Scientist: The target is a GNAT family N-acetyltransferase from Arsenicicoccus, possibly just one domain of it: MTDVQVTNNPEQHRYEARIDGELAGFAEYQLTDDLAEFTHTEVDPAFEGKGVGSALARYGLDDVREQGTRKVKPTCPFIKGWIERHREYEPLVYGG

The starting binder is a nanobody, numbered sequentially along its chain: EVQLVESGGGLVQAGGSLRLSCVASGIIDSGSIMAWYRQPPGNERDWVATIRRDRTHYADSVKGRFTVSRDNAKNTLYLQMNSLEPEDTATYYCWDGRNQIWGQGTLVTVSS

The predicted pose of the binder on its target:
């Protein structure tokens, strides 16, 4: 069973996914007072097929929702596509 | 616009070595993933190695024989290939995770 651990690294403006302590991927963001823009997502090919991208999206979107101060602007194609497949997050999207 | 150009491919006898280079025309972000892939004749493109900063990962088929490295001052990614085998014959591609672009490839042929 693969255990993907996601944390927020605000100094680097990104959510980071780790497997067994190794960085497997990240989702970069930019913040204003009212927006969290998800700008770029990478998953290391060495960790493909382990749910890394989904973990980044779920954790990052949940974190924005829980803080309650921002809407999401998904300019990153991965996060945008992920929201399209998980429409329960659409109310969090700016303009949605 | 970033472009990637591979070089260093050629014909080599089994047991030999080659070093491939991938030169980027723009700035490489060392915090992003770069990778080598290869496409054997008539087959799909397979992942070979990944590098981000000083962290590297390798496909099982090349561990101990191949080494990926990066020279950020030269915007260049390297693949050192030792103990080459005929099954290593492929077109080798460089990939840049920041821009999600591929190079044009360099052919490596390993003869027995």
């Amino acid at each position: 069973m693969t255990d993907v651990q996601v944390t927020n690294n605000p100094e680097q403006h990104r959510y980071e996914a780790r497997i067994d302590g190794e960085l497997a991927g990240f989702a970069e963001y930019q913040l204003t007072d009212d927006l969290a823009e998800f700008t770029h997502t990478e998953v290391d090919p060495a960790f493909e097929g382990k749910g890394v991208g989904s973990a980044l999206a779920r954790y990052g979107l949940d974190d924005v929702r829980e803080q309650g101060t921002r809407k999401v602007k998904p300019t990153c194609p991965f996060i945008k596509g992920w929201i399209e497949r998980h429409r329960e997050y659409e109310p969090l999207v700016y303009g949605g | 616009e970033v472009q990637l150009v591979e070089s260093g491919g050629g014909l080599v006898q089994a047991g030999g070595s080659l070093r491939l280079s991938c030169v980027a025309s723009g700035i490489i972000d060392s915090g992003s993933i770069m990778a080598w892939y290869r496409q054997p004749p008539g087959n799909e493109r397979d992942w070979v190695a990944t590098i981000r900063r000083d962290r590297t990962h390798y496909a099982d088929s090349v561990k101990g024989r191949f080494t990926v490295s990066r020279d950020n001052a030269k915007n260049t990614l390297y693949l050192q290939m030792n103990s080459l085998e005929p099954e290593d014959t492929a077109t080798y591609y460089c990939w840049d995770g920041r821009n999600q672009i591929w190079g044009q490839g360099t052919l490596v042929t390993v003869s027995s």

Colleague: Every structure and binding effect here is predicted by computation rather than measured in a laboratory.

Scientist: The first variant changes the binder's glycine 31 to aspartate, serine 32 to threonine, threonine 50 to arginine and arginine 52 to tyrosine. In CDR1, Gly31 grazes the target's Arg14 and Phe26, and Ser32 hydrogen-bonds to its Glu42. In CDR2, Thr50 hydrogen-bonds to the target's Asp44, and Arg52 rests on its Leu23, near Arg14. In which direction does this push binding?

Colleague: Sharply downward, by prediction, with no reliable pose. Arginine may be too long for Thr50's place, but no single substitution can be blamed. The starting design remains the template we build on.

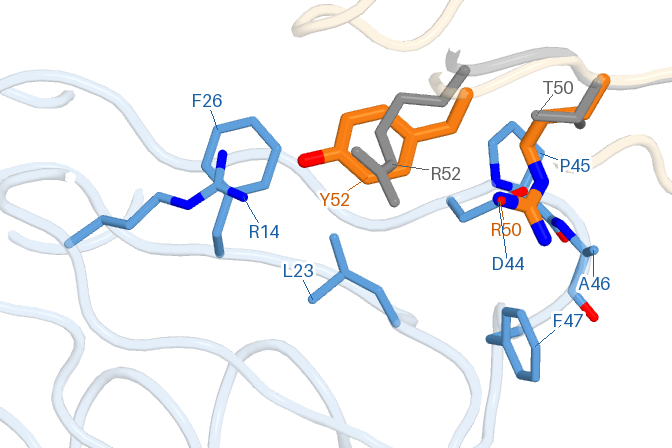
Threonine 50 to arginine and arginine 52 to tyrosine, overlaid on the earlier pose near the target's Arg14, Leu23 and Asp44, with old side chains gray, new ones orange and target residues blue. The close-ups each come from a single predicted structure, whose polar contacts are dashed; some don't hold up in repeat predictions, and the text doesn't count them.

Scientist: Take serine 32 to methionine, arginine 55 to tyrosine, glycine 97 to asparagine and arginine 98 to histidine. Ser32 bonds to the target's Glu42, and Arg55 in CDR2 pairs with its Glu22. In CDR3, Gly97 skims the target's His40 and Glu42, while Arg98 pairs with Glu28 and leans on His40. Does this disrupt association?

Colleague: Yes, severely in the prediction, and no convincing complex emerges. Giving up positive charges that face glutamates plausibly contributes.

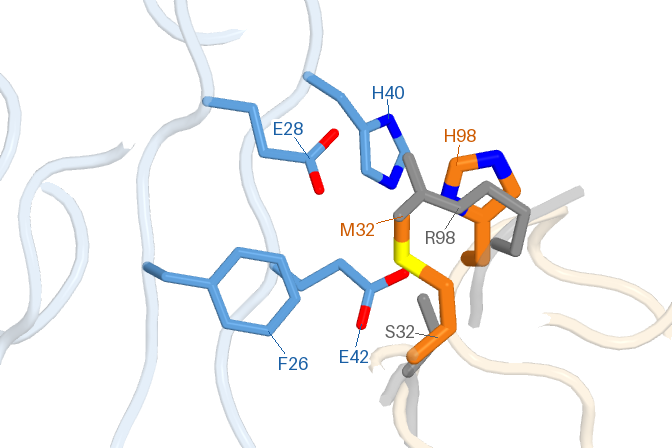
Arginine 98 to histidine and serine 32 to methionine, with the target's Glu28, His40 and Glu42.

Scientist: How would glycine 31 to threonine, threonine 50 to lysine, glycine 97 to serine and arginine 98 to serine change the interaction? The glycines hardly touch the target, while Thr50 holds its Asp44 and Arg98 its Glu28.

Colleague: It would be expected to weaken it greatly. The pose is again uncertain, so although lysine complements Asp44 in charge, nothing shows that it fits there.

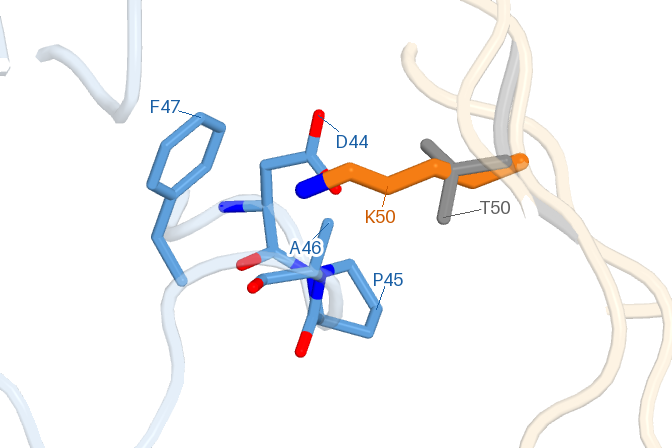
Threonine 50 to lysine, overlaid on the earlier pose beside the target's Asp44 and Pro45.

Scientist: Does glycine 31 to aspartate alone strengthen or weaken the complex? Gly31 just brushes the target's Arg14 and Phe26.

Colleague: It strengthens the modelled complex and becomes the template. Asp31 only grazes the target's Gln12, Arg14 and Phe26, though its negative charge may suit Arg14. Elsewhere, the binder's Arg98 gains a backbone hydrogen bond with Glu42, and its Ile33 leaves Pro45.

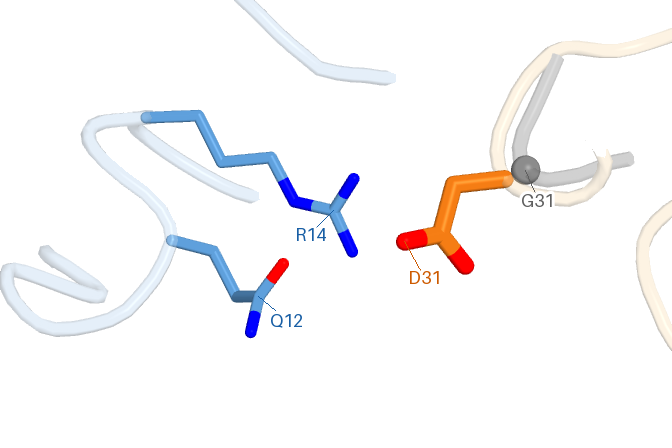
Glycine 31 to aspartate, with the target's Gln12 and Arg14.

Scientist: What happens with arginine 52 to tyrosine? Arg52 lies against the target's Leu23, close to the likewise positive Arg14.

Colleague: Nothing much; predicted binding is roughly unchanged, and the template stays. Tyr52 hydrogen-bonds to the target's Arg14 and packs against Leu23 and Phe26. Losses elsewhere may cancel that: the binder's Ser32 and Arg98 lose their hydrogen bonds with Glu42, and its Arg55 lets go of Glu22.

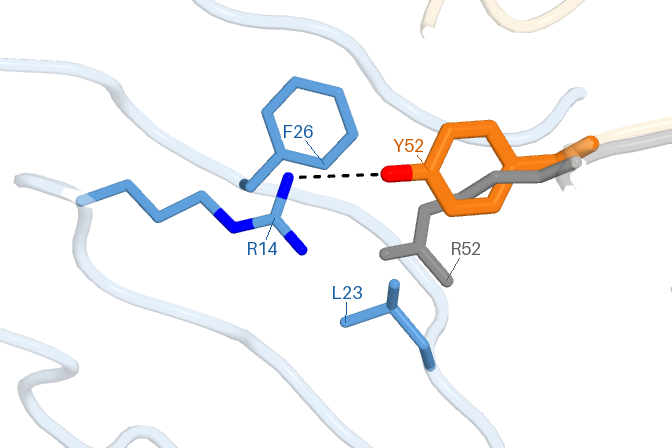
Arginine 52 to tyrosine, with the target's Arg14, Leu23 and Phe26.

Scientist: Would glycine 97 to serine help or hurt? Gly97 has only glancing contact with the target's His40 and Glu42.

Colleague: Hurt, according to the prediction. Ser97 hydrogen-bonds to the target's Glu42 and rests against it, while the binder's Arg98 trades its backbone bond with Glu42 for a salt bridge. That trade may be costly, but the contacts don't clearly explain the decline.

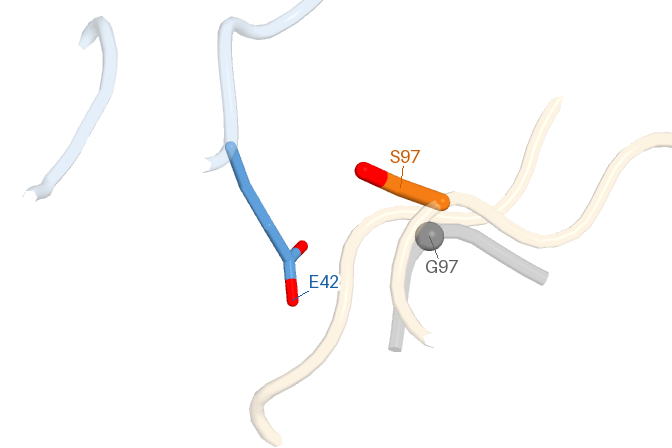
Glycine 97 to serine, with the target's Glu42.

Scientist: Ser32 hydrogen-bonds to the target's Glu42. Which way does serine 32 to alanine push binding?

Colleague: Steeply downward, as computed. Ala32 scarcely reaches Glu42, and the binder's Gln100 settling against the target's His40 doesn't compensate. This template probably depends on the hydroxyl, though the tyrosine 52 variant lost the same bond without net harm.

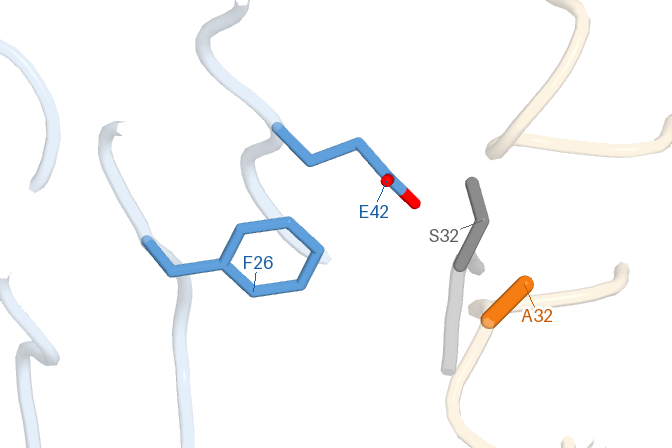
Serine 32 to alanine, with the target's Phe26 and Glu42.

Scientist: Arg98 engages the target's Glu28, His40 and Glu42. Does arginine 98 to lysine disrupt association?

Colleague: Yes, predicted association suffers. Lys98 keeps the salt bridge to Glu28 but loses the other contacts. Charge alone seems insufficient; arginine's flat tip may lie better against the histidine ring.

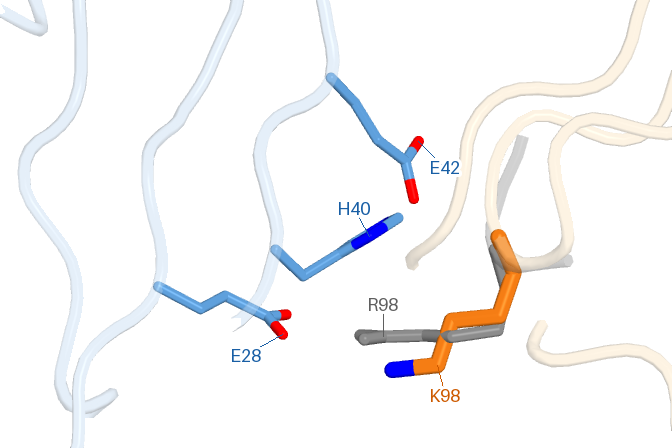
Arginine 98 to lysine, with the target's Glu28, His40 and Glu42.

Scientist: Consider serine 32 to asparagine, glycine 97 to leucine, arginine 98 to tryptophan and glutamine 100 to arginine. Ser32 and Arg98 bond with the target's Glu42, Arg98 also with Glu28, while Gly97 and Gln100 graze His40. How would the interaction change?

Colleague: It would weaken, in the model, and the pose shifts. Arg100 takes over the target's Glu28 and His40, Trp98 meets Arg14, Leu97 covers Phe26 and Glu42, and Asn32 finds no stable partner. The binder's Ile33 loses its backbone bond with Glu42. Perhaps the bulkier CDR3 forces a poorer fit.

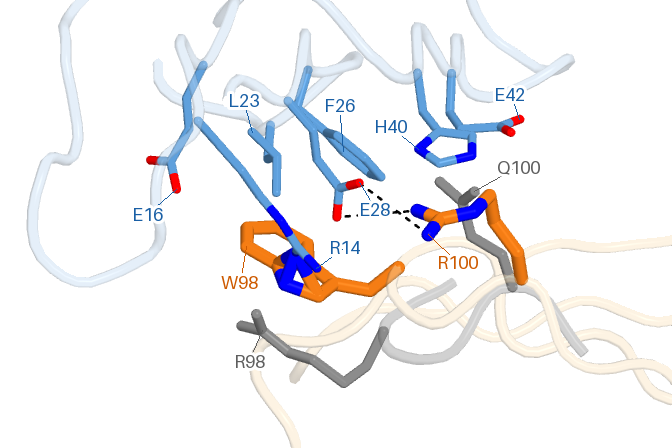
Arginine 98 to tryptophan and glutamine 100 to arginine, with the old binder overlaid on the new pose near the target's Arg14, Glu28 and His40.

Scientist: Now aspartate 31 to glutamate, isoleucine 33 to leucine, threonine 50 to valine and glycine 97 to alanine. Asp31 and Gly97 touch the target lightly, Ile33 makes a backbone bond with its Glu42, and Ile33 and Thr50 both contact its Asp44. Stronger or weaker?

Colleague: Weaker, by prediction. Leu33 and Val50 reach the target's Pro45 and Ala97 meets Glu42, but Glu31 has no lasting contact. Valine cannot keep threonine's hydrogen bond to Asp44, and the binder's hydrogen bonds with Glu42 go too. These mild changes together probably sacrifice too much polar contact.

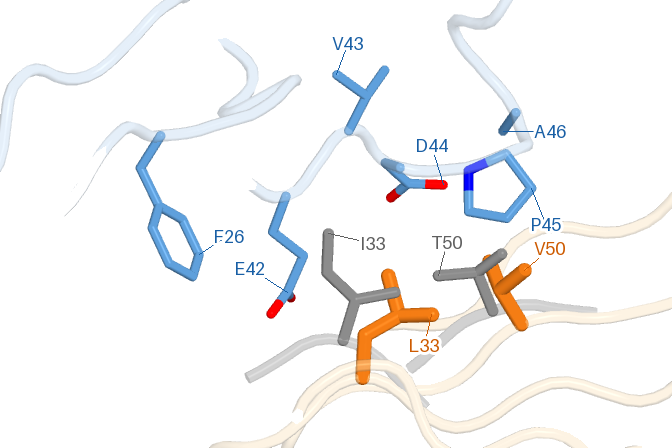
Isoleucine 33 to leucine and threonine 50 to valine, with the target's Glu42, Asp44 and Pro45.

Scientist: What happens with arginine 52 to serine? Arg52 still packs against the target's Leu23, beside Arg14.

Colleague: Predicted binding gets much weaker. Ser52 hardly reaches Leu23, and the binder's Arg53 now sits near the target's Arg14. Removing a like charge apparently cannot repay the lost packing.

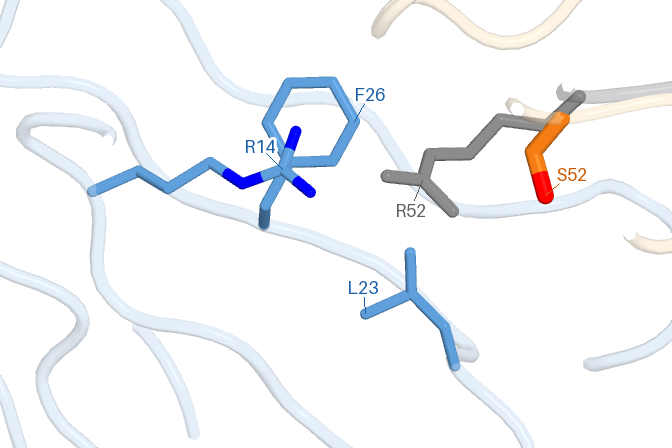
Arginine 52 to serine, with the target's Arg14, Leu23 and Phe26.

Scientist: Arg55 forms a salt bridge with the target's Glu22. Would arginine 55 to tyrosine help or hurt?

Colleague: Hurt badly, the prediction says. Tyr55 makes no persistent contact, and new hydrogen bonds from the binder's His57 to Glu22 and Asp44 don't rescue it. A flexible, positive side chain likely suits this acidic area better than a rigid ring.

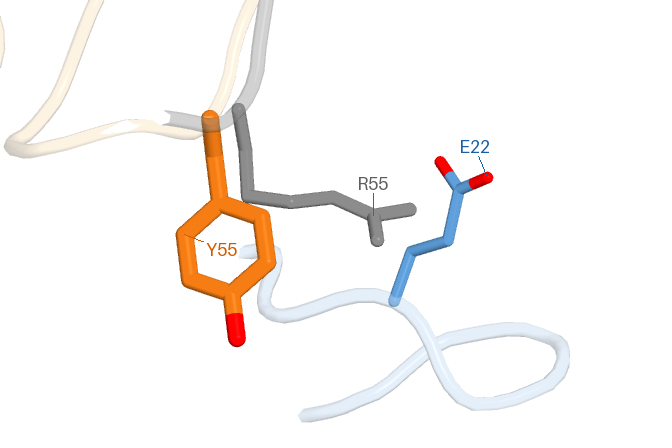
Arginine 55 to tyrosine, with the target's Glu22.

Scientist: Take aspartate 31 to glycine, serine 32 to proline, isoleucine 33 to methionine and arginine 52 to tyrosine. Asp31 grazes the target's Arg14, Ser32 and Ile33 bond with its Glu42, and Arg52 rests on its Leu23. In which direction does binding move?

Colleague: Upward, as predicted, making this the template. Met33 keeps the backbone bond and spreads across the target's Phe26, Glu42, Val43 and Asp44. Tyr52 bonds to Arg14 and covers Leu23 and Phe26, while Gly31 and Pro32 make little or no contact. The binder's Arg55 leaves Glu22 for Leu23's backbone. Tyrosine alone was neutral, so the gain may come from methionine and tyrosine packing around Phe26 together, or from proline stiffening the loop.

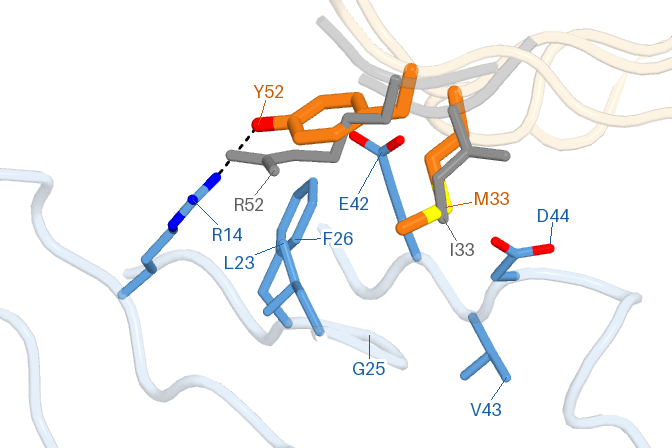
Isoleucine 33 to methionine and arginine 52 to tyrosine, with the target's Arg14, Leu23, Phe26 and Val43.

Scientist: Met33 lies along the target's Phe26 and Glu42 through Asp44. Does methionine 33 to histidine disrupt association?

Colleague: Yes, drastically in the model, which finds no dependable pose. A stiff, polar ring probably cannot follow that surface as methionine does.

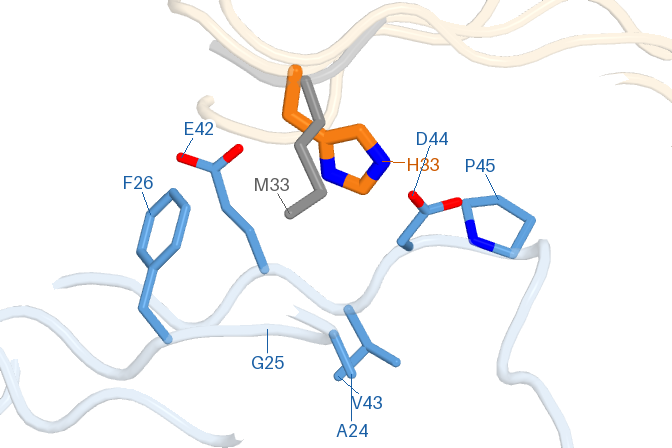
Methionine 33 to histidine, overlaid on the earlier pose near the target's Phe26, Glu42 and Val43.

Scientist: How would methionine 33 to glutamine change the interaction, at that same spot against the target's Phe26 and Val43?

Colleague: It would be predicted to weaken it greatly, again without a trustworthy pose. Glutamine is similarly long and flexible, which suggests the position needs hydrophobic character.

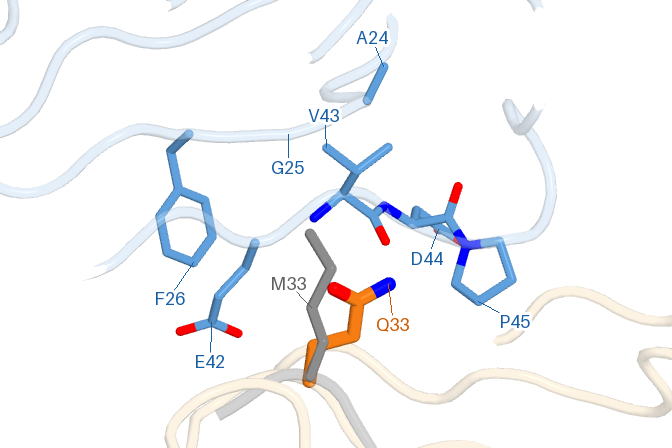
Methionine 33 to glutamine, overlaid on the earlier pose near the target's Phe26, Glu42 and Val43.

Scientist: Tyr52 bonds to the target's Arg14 and covers Leu23 and Phe26. Does tyrosine 52 to arginine strengthen or weaken the complex?

Colleague: It weakens the computed complex dramatically, leaving the pose unresolved. Arginine served earlier, so the altered CDR1 may make the binder depend on tyrosine's ring and less able to tolerate repulsion from Arg14.

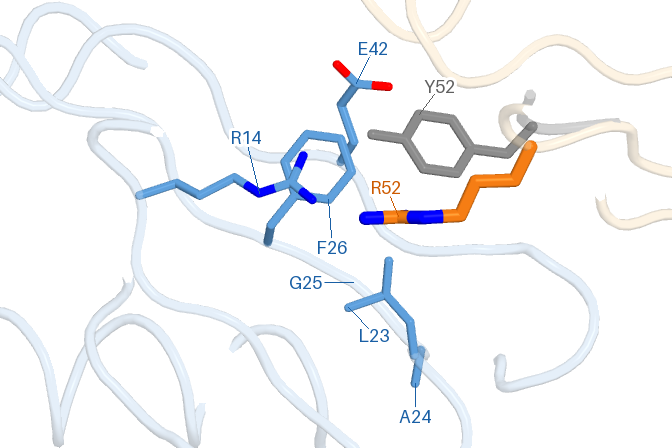
Tyrosine 52 to arginine, overlaid on the earlier pose near the target's Arg14, Leu23 and Phe26.

Scientist: What happens if we go with tyrosine 52 to glutamine, facing the same target residues, Arg14, Leu23 and Phe26?

Colleague: Expected binding falls a long way. Gln52 retains only Phe26. The binder's Arg55 also loses its bonds to the target's Leu23 backbone and Asp44, and Arg98 its hydrogen bond to His40. Glutamine seems too small to span this patch.

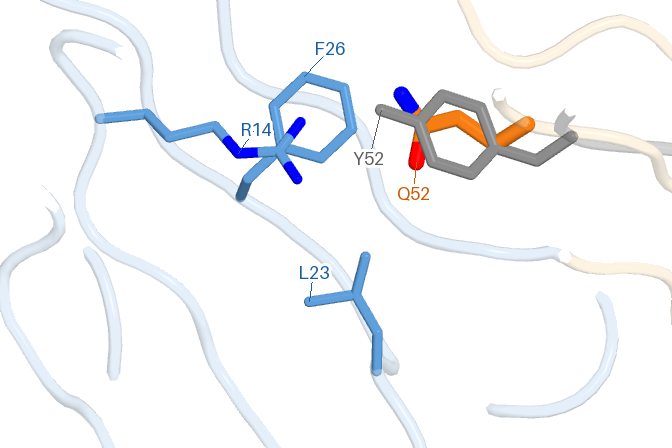
Tyrosine 52 to glutamine, with the target's Arg14, Leu23 and Phe26.

Scientist: In this template, Gly97 skims the target's Thr41 and Glu42. Would glycine 97 to serine help or hurt?

Colleague: Help, by prediction, and it becomes the template. Ser97 hydrogen-bonds to and packs against Glu42, although the binder's Met33 releases that residue and Arg55 loses Asp44. The same substitution hurt earlier. Perhaps it pays now because Ser32 no longer engages Glu42, and Arg98's backbone bond is already gone.

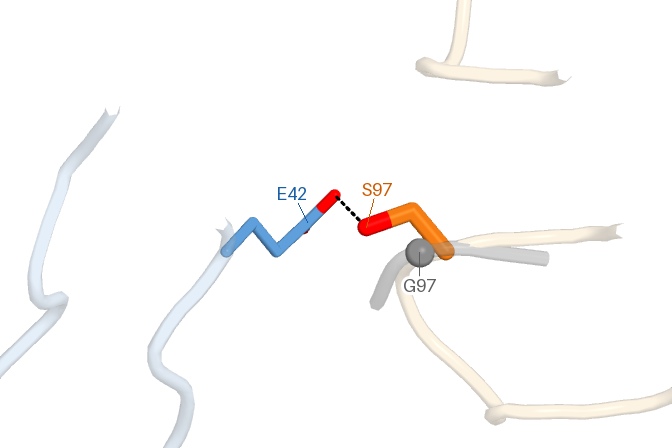
Glycine 97 to serine, with the target's Glu42.

Scientist: Tyr52 still spans the target's Arg14, Leu23 and Phe26. Which way does tyrosine 52 to isoleucine push binding?

Colleague: Far downward in the prediction, with no credible pose. Isoleucine is hydrophobic but shorter and unable to hydrogen-bond through its side chain, so greasiness alone appears inadequate.

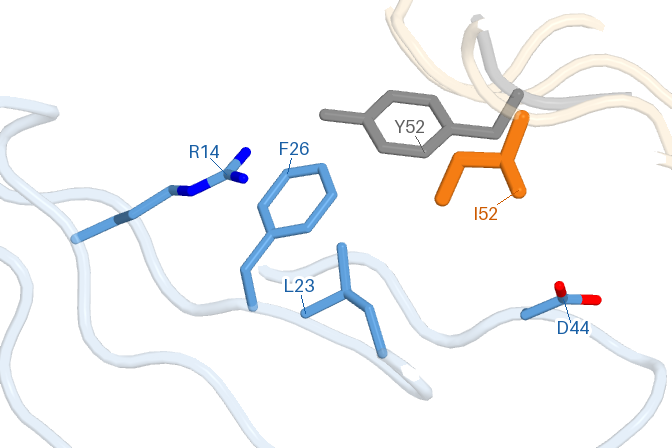
Tyrosine 52 to isoleucine, overlaid on the earlier pose near the target's Arg14, Leu23 and Phe26.

Scientist: Which design comes out best overall?

Colleague: The one carrying serine 32 to proline, isoleucine 33 to methionine, arginine 52 to tyrosine and glycine 97 to serine, with position 31 back at glycine. It is predicted to bind far better than the start, with a confidently modelled interface: EVQLVESGGGLVQAGGSLRLSCVASGIIDSGPMMAWYRQPPGNERDWVATIYRDRTHYADSVKGRFTVSRDNAKNTLYLQMNSLEPEDTATYYCWDSRNQIWGQGTLVTVSS

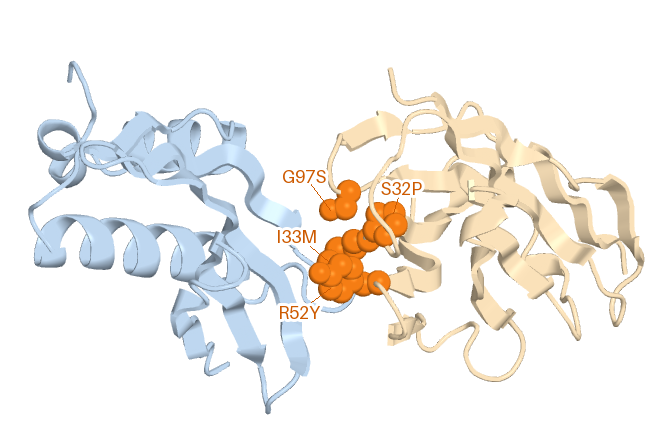
The whole final complex, with the target pale blue, the binder pale orange and side chains that differ from the start as orange spheres.

Scientist: So what does this target want from a binder?

Colleague: The predictions favor tyrosine at binder position 52, covering the target's Leu23 and Phe26 while bonding to Arg14, and a hydrophobic residue at 33, best seen as methionine, beside Asp44. The target's acidic residues suit small hydroxyls and arginine: Thr50 at Asp44, Ser97 at Glu42 once CDR1 is changed, and Arg98 at Glu28, His40 and Glu42. Arg55 is worth keeping even without its original salt bridge. The binder's His57 bonds to Glu22 and Asp44, and its Tyr37, Trp47 and Trp95 pack against Pro45, though none of these was varied.

The predictions argue against polar side chains at 33, smaller ones at 52, tyrosine at 55 and lysine at 98. Long positive residues at 50 are suspect, but appear only alongside other substitutions. Positions 32, 52 and 97 depend on their surroundings, so a substitution that disappoints in one template may be favored in another.